The target is an HPt domain-containing protein from Flavobacteriales.

Target sequence: MDKHYDLTYLHQVFHGQEAKVRRIVALFVARAEVLDRQMMSCIRQSRLFDLHPVATTLSAGVRMLGLTSLESLVQDIERCSKERVDMHRLPALVSQLHGSLNAVCQSMSQDLARS

Starting nanobody, numbered sequentially along the chain: QVQLVESGGGLVQAGGSLRLSCAVSGRTSSINAMGWFRQAPGKEREFVATINVEFDITLYADSVKGRFTISRDTAKNMVFLQMNSLKIEDTALYYCAVSRRDVFFLGLSPGEYDYWGQGTQVTVSS

Modelled complex:
Amino acid sequence: MDKHYDLTYLHQVFHGQEAKVRRIVALFVARAEVLDRQMMSCIRQSRLFDLHPVATTLSAGVRMLGLTSLESLVQDIERCSKERVDMHRLPALVSQLHGSLNAVCQSMSQDLARS
Amino acid sequence: QVQLVESGGGLVQAGGSLRLSCAVSGRTSSINAMGWFRQAPGKEREFVATINVEFDITLYADSVKGRFTISRDTAKNMVFLQMNSLKIEDTALYYCAVSRRDVFFLGLSPGEYDYWGQGTQVTVSS
């Protein structure tokens, strides 16, 4: 299986402080769940413009953890919601993100439990 | 309940230096992050530098690493941005920001900050 995330950046920033890196990964898992619920709520309520700030916030975590497989998906959600183009794609994009994000967060949770 | 006032902006030639200051007042307890962002006309506000108090680290945008230094004076509730070797592309409205709530990640996104100043203009000429 391909590695879903990359901790190289965090290890560089927190050299020698593994407990802080583990805490940030745990924090990402918890807060990504909140953002995922917010995005799905935006879709259910047809509040498509409200997706932009949520996607922008998630994009920061995606870059921090080297989640390259999610990067273009989050960027598409950001672009569509900010620029108000191809907005009919947003429900499918958010649904795809929900599945991919859950898979990544499960992998992180398993790694935190084994370390 | 937190107020931020930036100062120190102005017109400077490329290669020059400026020091921005941000006075933080009001309920300043439990500040979790302090940062500088900038916005050029027609562009989104972008990250420049942050002090993340929770994780005791300082982070910079790649475009300013080695040229800009963020610092703080906790006793005076001041945040500073020393900007050296300024380039024309550094021209922007510079904002100070703080967060009293949990910083969602590392403080690299504007959405992680709940208090903002009005901005101070930095214009770099050739």

All structures and binding outcomes here are computed predictions, not measurements.

## Mutant 1

Problem: Relative to the starting nanobody, the first baseline, would S109->K in CDR3 be expected to raise or lower binding?

Solution: Lower it, most likely. Neither design docks reliably, so contacts cannot explain the drop. S109 stays.

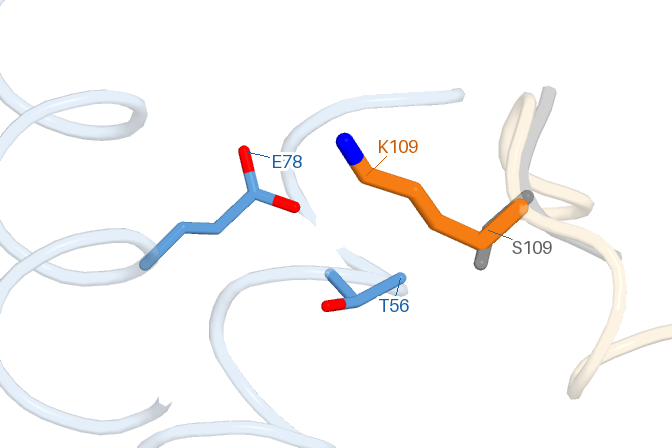
S109->K near target T56 and E78 (blue), old side chain gray and new orange, with the old binder overlaid on the new pose. These views use one predicted model apiece and draw its polar contacts as dashes; the text follows the consensus of the predictions, so the two can differ.

## Mutant 2

Problem: Is predicted binding preserved, improved, or reduced following I57->M in CDR2 with F104->W and S109->N in CDR3?

Solution: Reduced. The binding mode remains uncertain, and no single mutation can be blamed. None is kept.

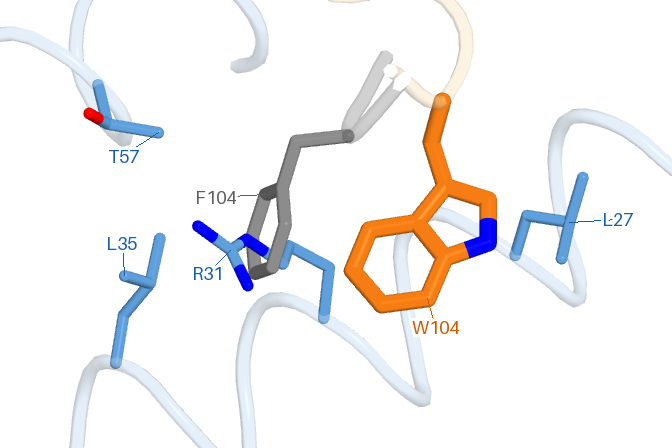
F104->W with target L27, R31, L35 and T57.

## Mutant 3

Problem: Do F55->L and L59->F in CDR2, with L106->I in CDR3, weaken predicted binding?

Solution: Yes, they do. Each changes the shape of a hydrophobic side chain, but there is no dependable structure to show what fits poorly. The baseline stands.

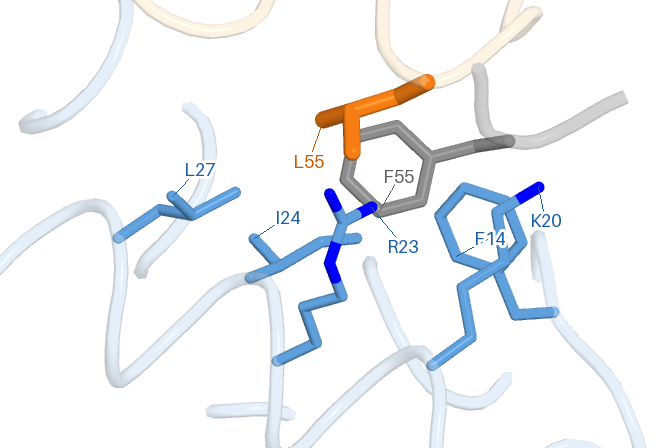
F55->L among target F14, K20, R23, I24 and L27.

## Mutant 4

Problem: Would D56->G in CDR2 be expected to raise or lower binding?

Solution: Lower it, most likely. Glycine removes a charge and may loosen the loop, though without a settled pose this is conjecture. D56 stays.

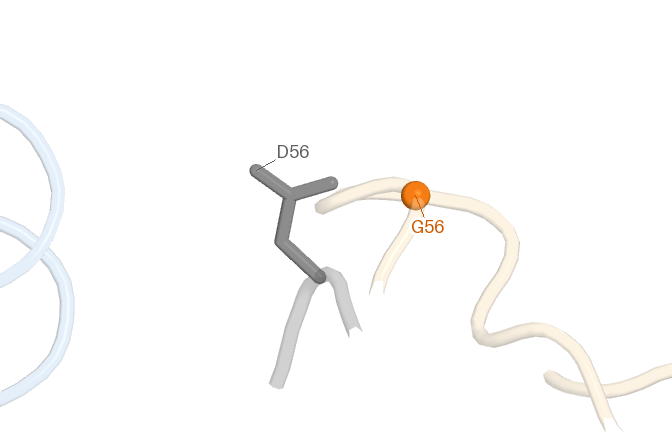
D56->G, with the old binder overlaid on the new pose and no target residue close enough to draw.

## Mutant 5

Problem: Is predicted binding preserved, improved, or reduced following E54->Q in CDR2?

Solution: Improved, and this mutant becomes the baseline. The nanobody now docks in a credible position, with Q54 grazing target R23 and L27. A neutral amide may be easier to accommodate beside leucine than a carboxylate, but such faint contacts explain little.

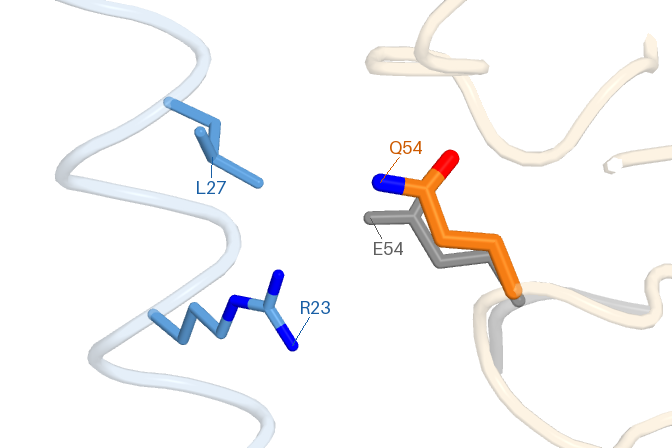
E54->Q beside target R23 and L27.

## Mutant 6

Problem: Does D56->T in CDR2 weaken predicted binding?

Solution: Yes, it does. D56 has no consistent contact with the target, yet the docking becomes uncertain with threonine. The contacts leave this unexplained, and the baseline stands.

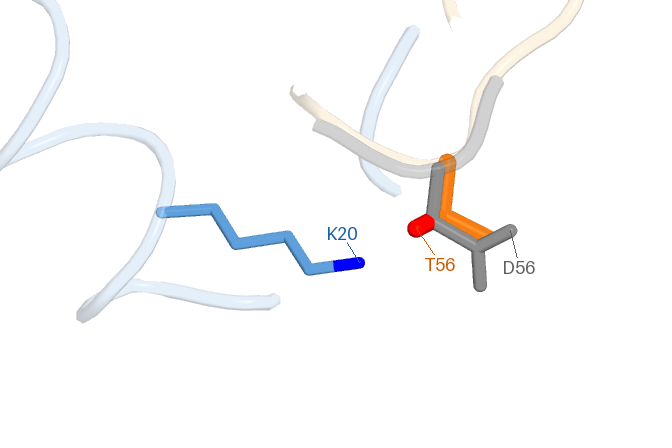
D56->T near target K20.

## Mutant 7

Problem: Relative to the baseline, would I57->M in CDR2 be expected to raise or lower binding?

Solution: Lower it, most likely. I57 rests against target F14, whereas the mutant has no reliable placement. Branched isoleucine may offer the ring a firmer surface than flexible methionine. I57 stays.

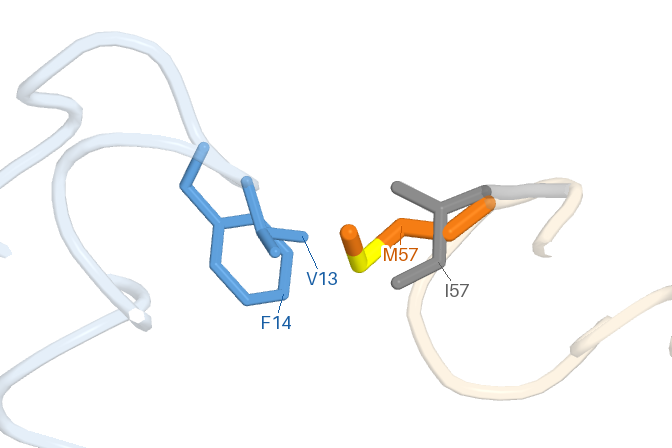
I57->M by target V13 and F14, with the mutant overlaid on the earlier pose.

## Mutant 8

Problem: Is predicted binding preserved, improved, or reduced following V103->I in CDR3?

Solution: Preserved. Neither side chain steadily engages the target, so the extra carbon probably has nothing to fill. Binder F55 gains contact with target M64, without evident benefit. V103 stays.

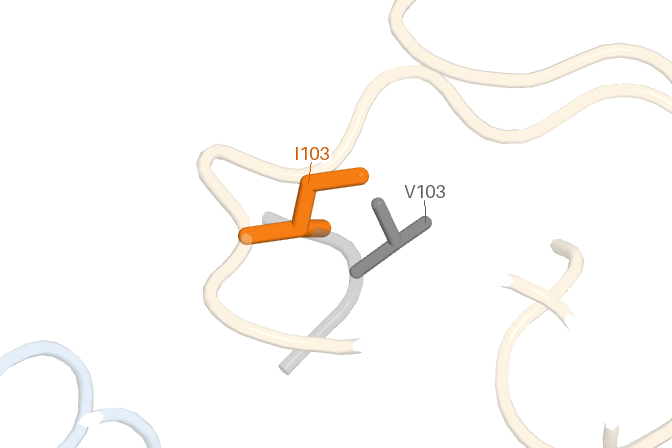
V103->I, with the old binder overlaid on the new pose and no target residue within drawing range.

## Mutant 9

Problem: Does D56->T in CDR2, combined with R101->G and F104->V in CDR3, weaken predicted binding?

Solution: No, it strengthens it greatly, and all three mutations enter the baseline. F104 lies against target L27 and R31, while the smaller V104 meets L27 and F28. T56 now brushes target K20, and position 101 has no stable contact before or after. Binder F55 leaves target L27 and gains a backbone hydrogen bond to K20.

Valine may let the loops seat better, but the credit cannot be divided. D56->T alone is unfavorable, so here its cost is either outweighed or altered by its partners.

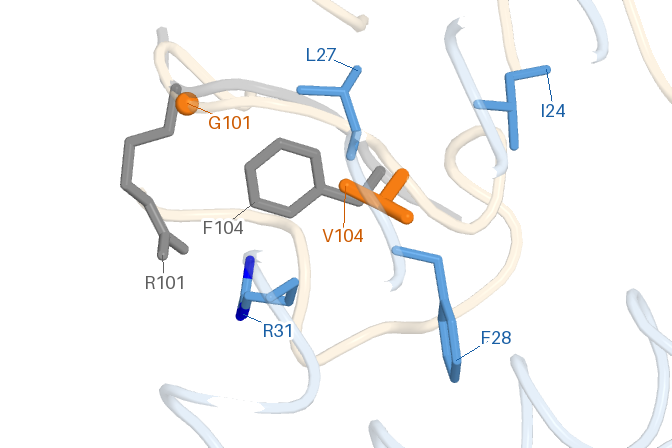
F104->V and R101->G with target I24, L27, F28 and R31.

## Mutant 10

Problem: Would F55->R in CDR2 be expected to raise or lower binding?

Solution: Neither; it would likely leave binding about unchanged. F55 nestles against target F14, R23 and I24 and makes the backbone hydrogen bond to K20, whereas R55 sits near the like charge of target R31. That looks unfavorable, but the nanobody also docks differently, so the result says little about arginine in the original site. F55 stays.

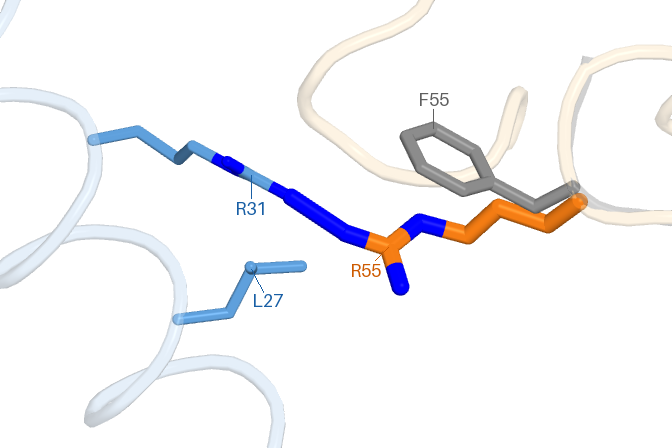
F55->R near target L27 and R31, with the old binder overlaid on the new pose.

## Mutant 11

Problem: Is predicted binding preserved, improved, or reduced following Q54->E in CDR2 with V104->F and S109->L in CDR3?

Solution: Sharply reduced. In the baseline, V104 presses on target L27 and F28, Q54 grazes R23 and L27, and S109 skims target T56, T57 and A60. The mutant has no trustworthy pose. Undoing two adopted mutations may account for this, so L109 cannot be judged separately. None is kept.

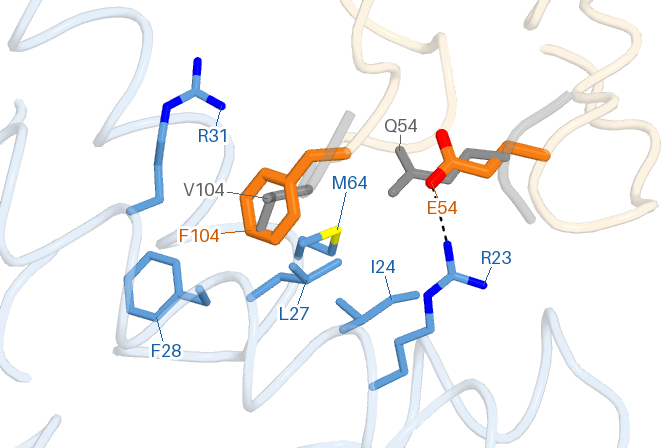
V104->F and Q54->E with target R23, I24, L27, F28, R31 and M64.

## Mutant 12

Problem: Do I57->R and L59->I in CDR2, with L106->M in CDR3, weaken predicted binding?

Solution: Yes, severely. In the baseline, I57 covers target V13 and F14, L59 meets V13, and L106 lies against F14, I24 and M64. The mutant loses its defined placement. A charge on this hydrophobic patch is a plausible cause, although arginine is not tested alone. The baseline stands.

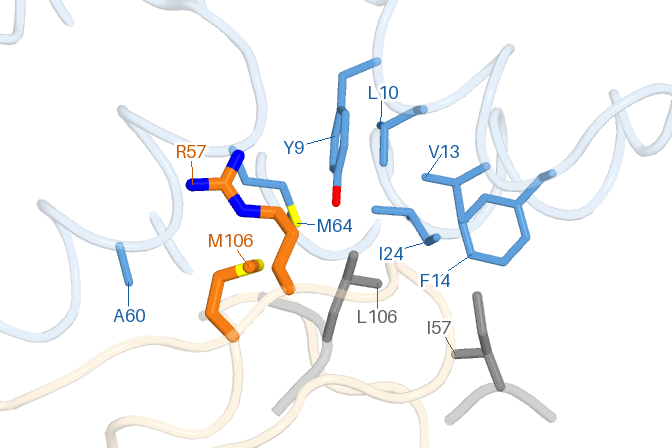
L106->M and I57->R amid target residues including V13, F14, I24 and M64.

## Mutant 13

Problem: Would L108->F in CDR3 be expected to raise or lower binding?

Solution: Neither; it would likely stay about the same. L108 only brushes target Y9, while F108 packs against it. Fuller contact brings no clear advantage here, and L108 stays.

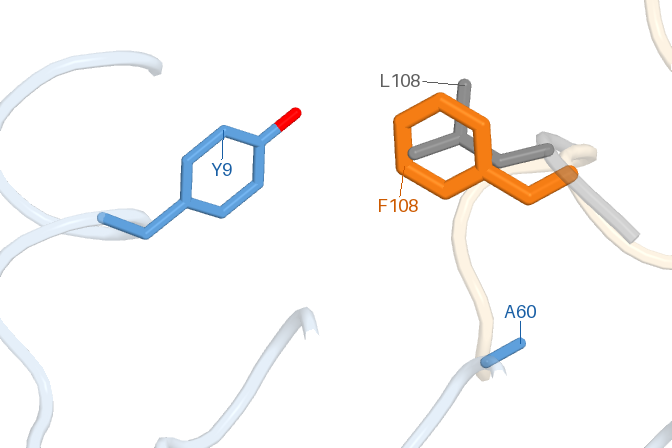
L108->F beside target Y9 and A60.

## Mutant 14

Problem: Is predicted binding preserved, improved, or reduced following F105->L in CDR3?

Solution: Greatly reduced. F105 spans target F28, R31, T57, A60 and G61, and with leucine the docking becomes unreliable. The small alanine and glycine probably leave a hollow that a flat ring fills better than leucine can. F105 stays.

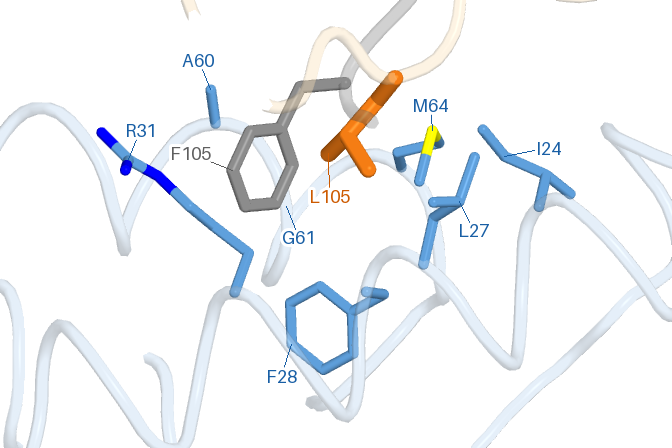
F105->L among target residues including F28, R31, A60 and G61.

## Mutant 15

Problem: Does S109->I in CDR3 weaken predicted binding?

Solution: No, it strengthens it substantially, and I109 joins the baseline. Serine only skims target T56, T57 and A60, while isoleucine sits firmly on T57 and A60. Their methyl groups probably suit a larger, nonpolar partner. The gain comes despite lost packing between framework E44 and target K82.

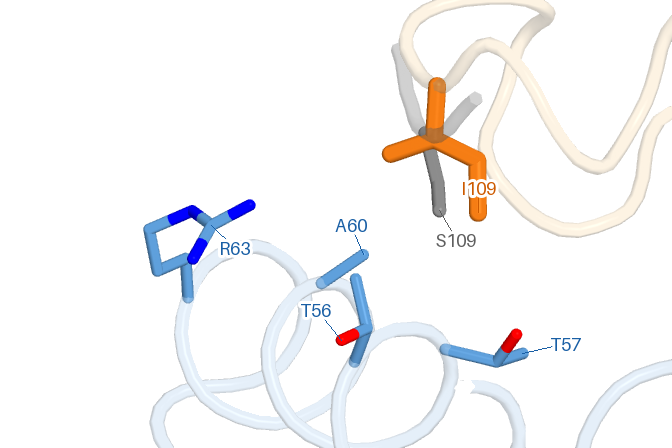
S109->I with target T56, T57, A60 and R63.

## Mutant 16

Problem: Relative to the baseline, would V104->F in CDR3 be expected to raise or lower binding?

Solution: Lower it, most likely, and by a wide margin. V104 contacts target L27, F28 and R31; phenylalanine keeps L27 and R31 but loses F28. The ring may be too bulky to settle in as valine does. This isolated reversal supports a role for valine in mutant 9, and V104 stays.

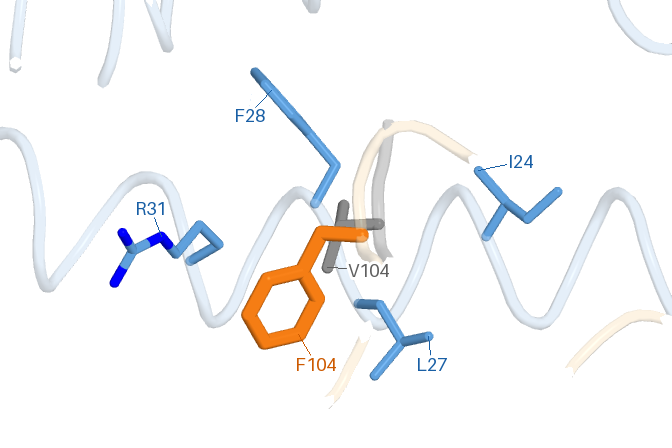
V104->F against target I24, L27, F28 and R31.

## Mutant 17

Problem: Is predicted binding preserved, improved, or reduced following F55->L in CDR2?

Solution: Much reduced. Leucine retains contact with target F14 and I24 and the backbone hydrogen bond to K20, but no longer reaches R23. The ring's reach seems to matter in this pose; arginine is tolerated with a different one. F55 stays.

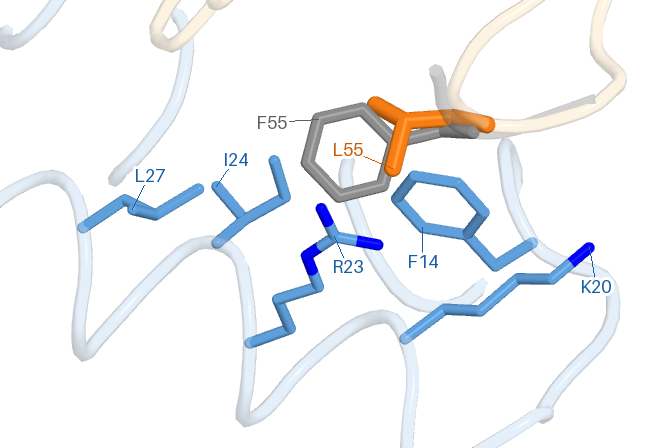
F55->L with target F14, K20, R23, I24 and L27.

## What the predictions favor

The best design is mutant 15, which carries E54->Q, D56->T, R101->G, F104->V and S109->I. It has a confidently modelled interface and is predicted to bind far better than the starting nanobody.

Final sequence: QVQLVESGGGLVQAGGSLRLSCAVSGRTSSINAMGWFRQAPGKEREFVATINVQFTITLYADSVKGRFTISRDTAKNMVFLQMNSLKIEDTALYYCAVSRGDVVFLGLIPGEYDYWGQGTQVTVSS

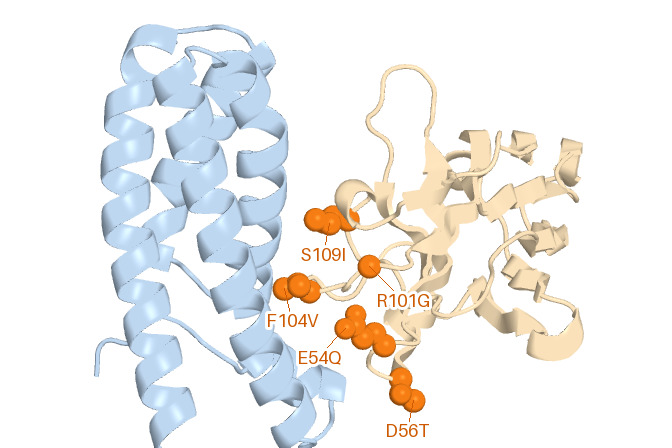
The final complex, with the target pale blue, the binder pale orange and side chains that differ from the start as orange spheres.

The predictions favor a largely hydrophobic surface fitted to the target's helices. In CDR3, that means compact valine at 104 against target L27, F28 and R31, an aromatic ring at 105 reaching from F28 to A60 and G61, and isoleucine at 109 on T57 and A60. Binder L106 covers target Y9, F14, I24 and M64, though it is never varied alone.

In CDR2, they favor neutral glutamine at 54, phenylalanine at 55 against target F14, R23 and I24 with its backbone hydrogen bond to K20, and branched isoleucine at 57 on V13 and F14. Framework E44 adds a salt bridge to target K82, whose value is untested.

The predictions argue against phenylalanine at 104, leucine at 55 or 105, methionine at 57 and, in the starting design at least, lysine at 109. Extra bulk at 103 or 108 brings no clear gain. Each position appears to need a particular shape, and hydrophobicity alone is not enough.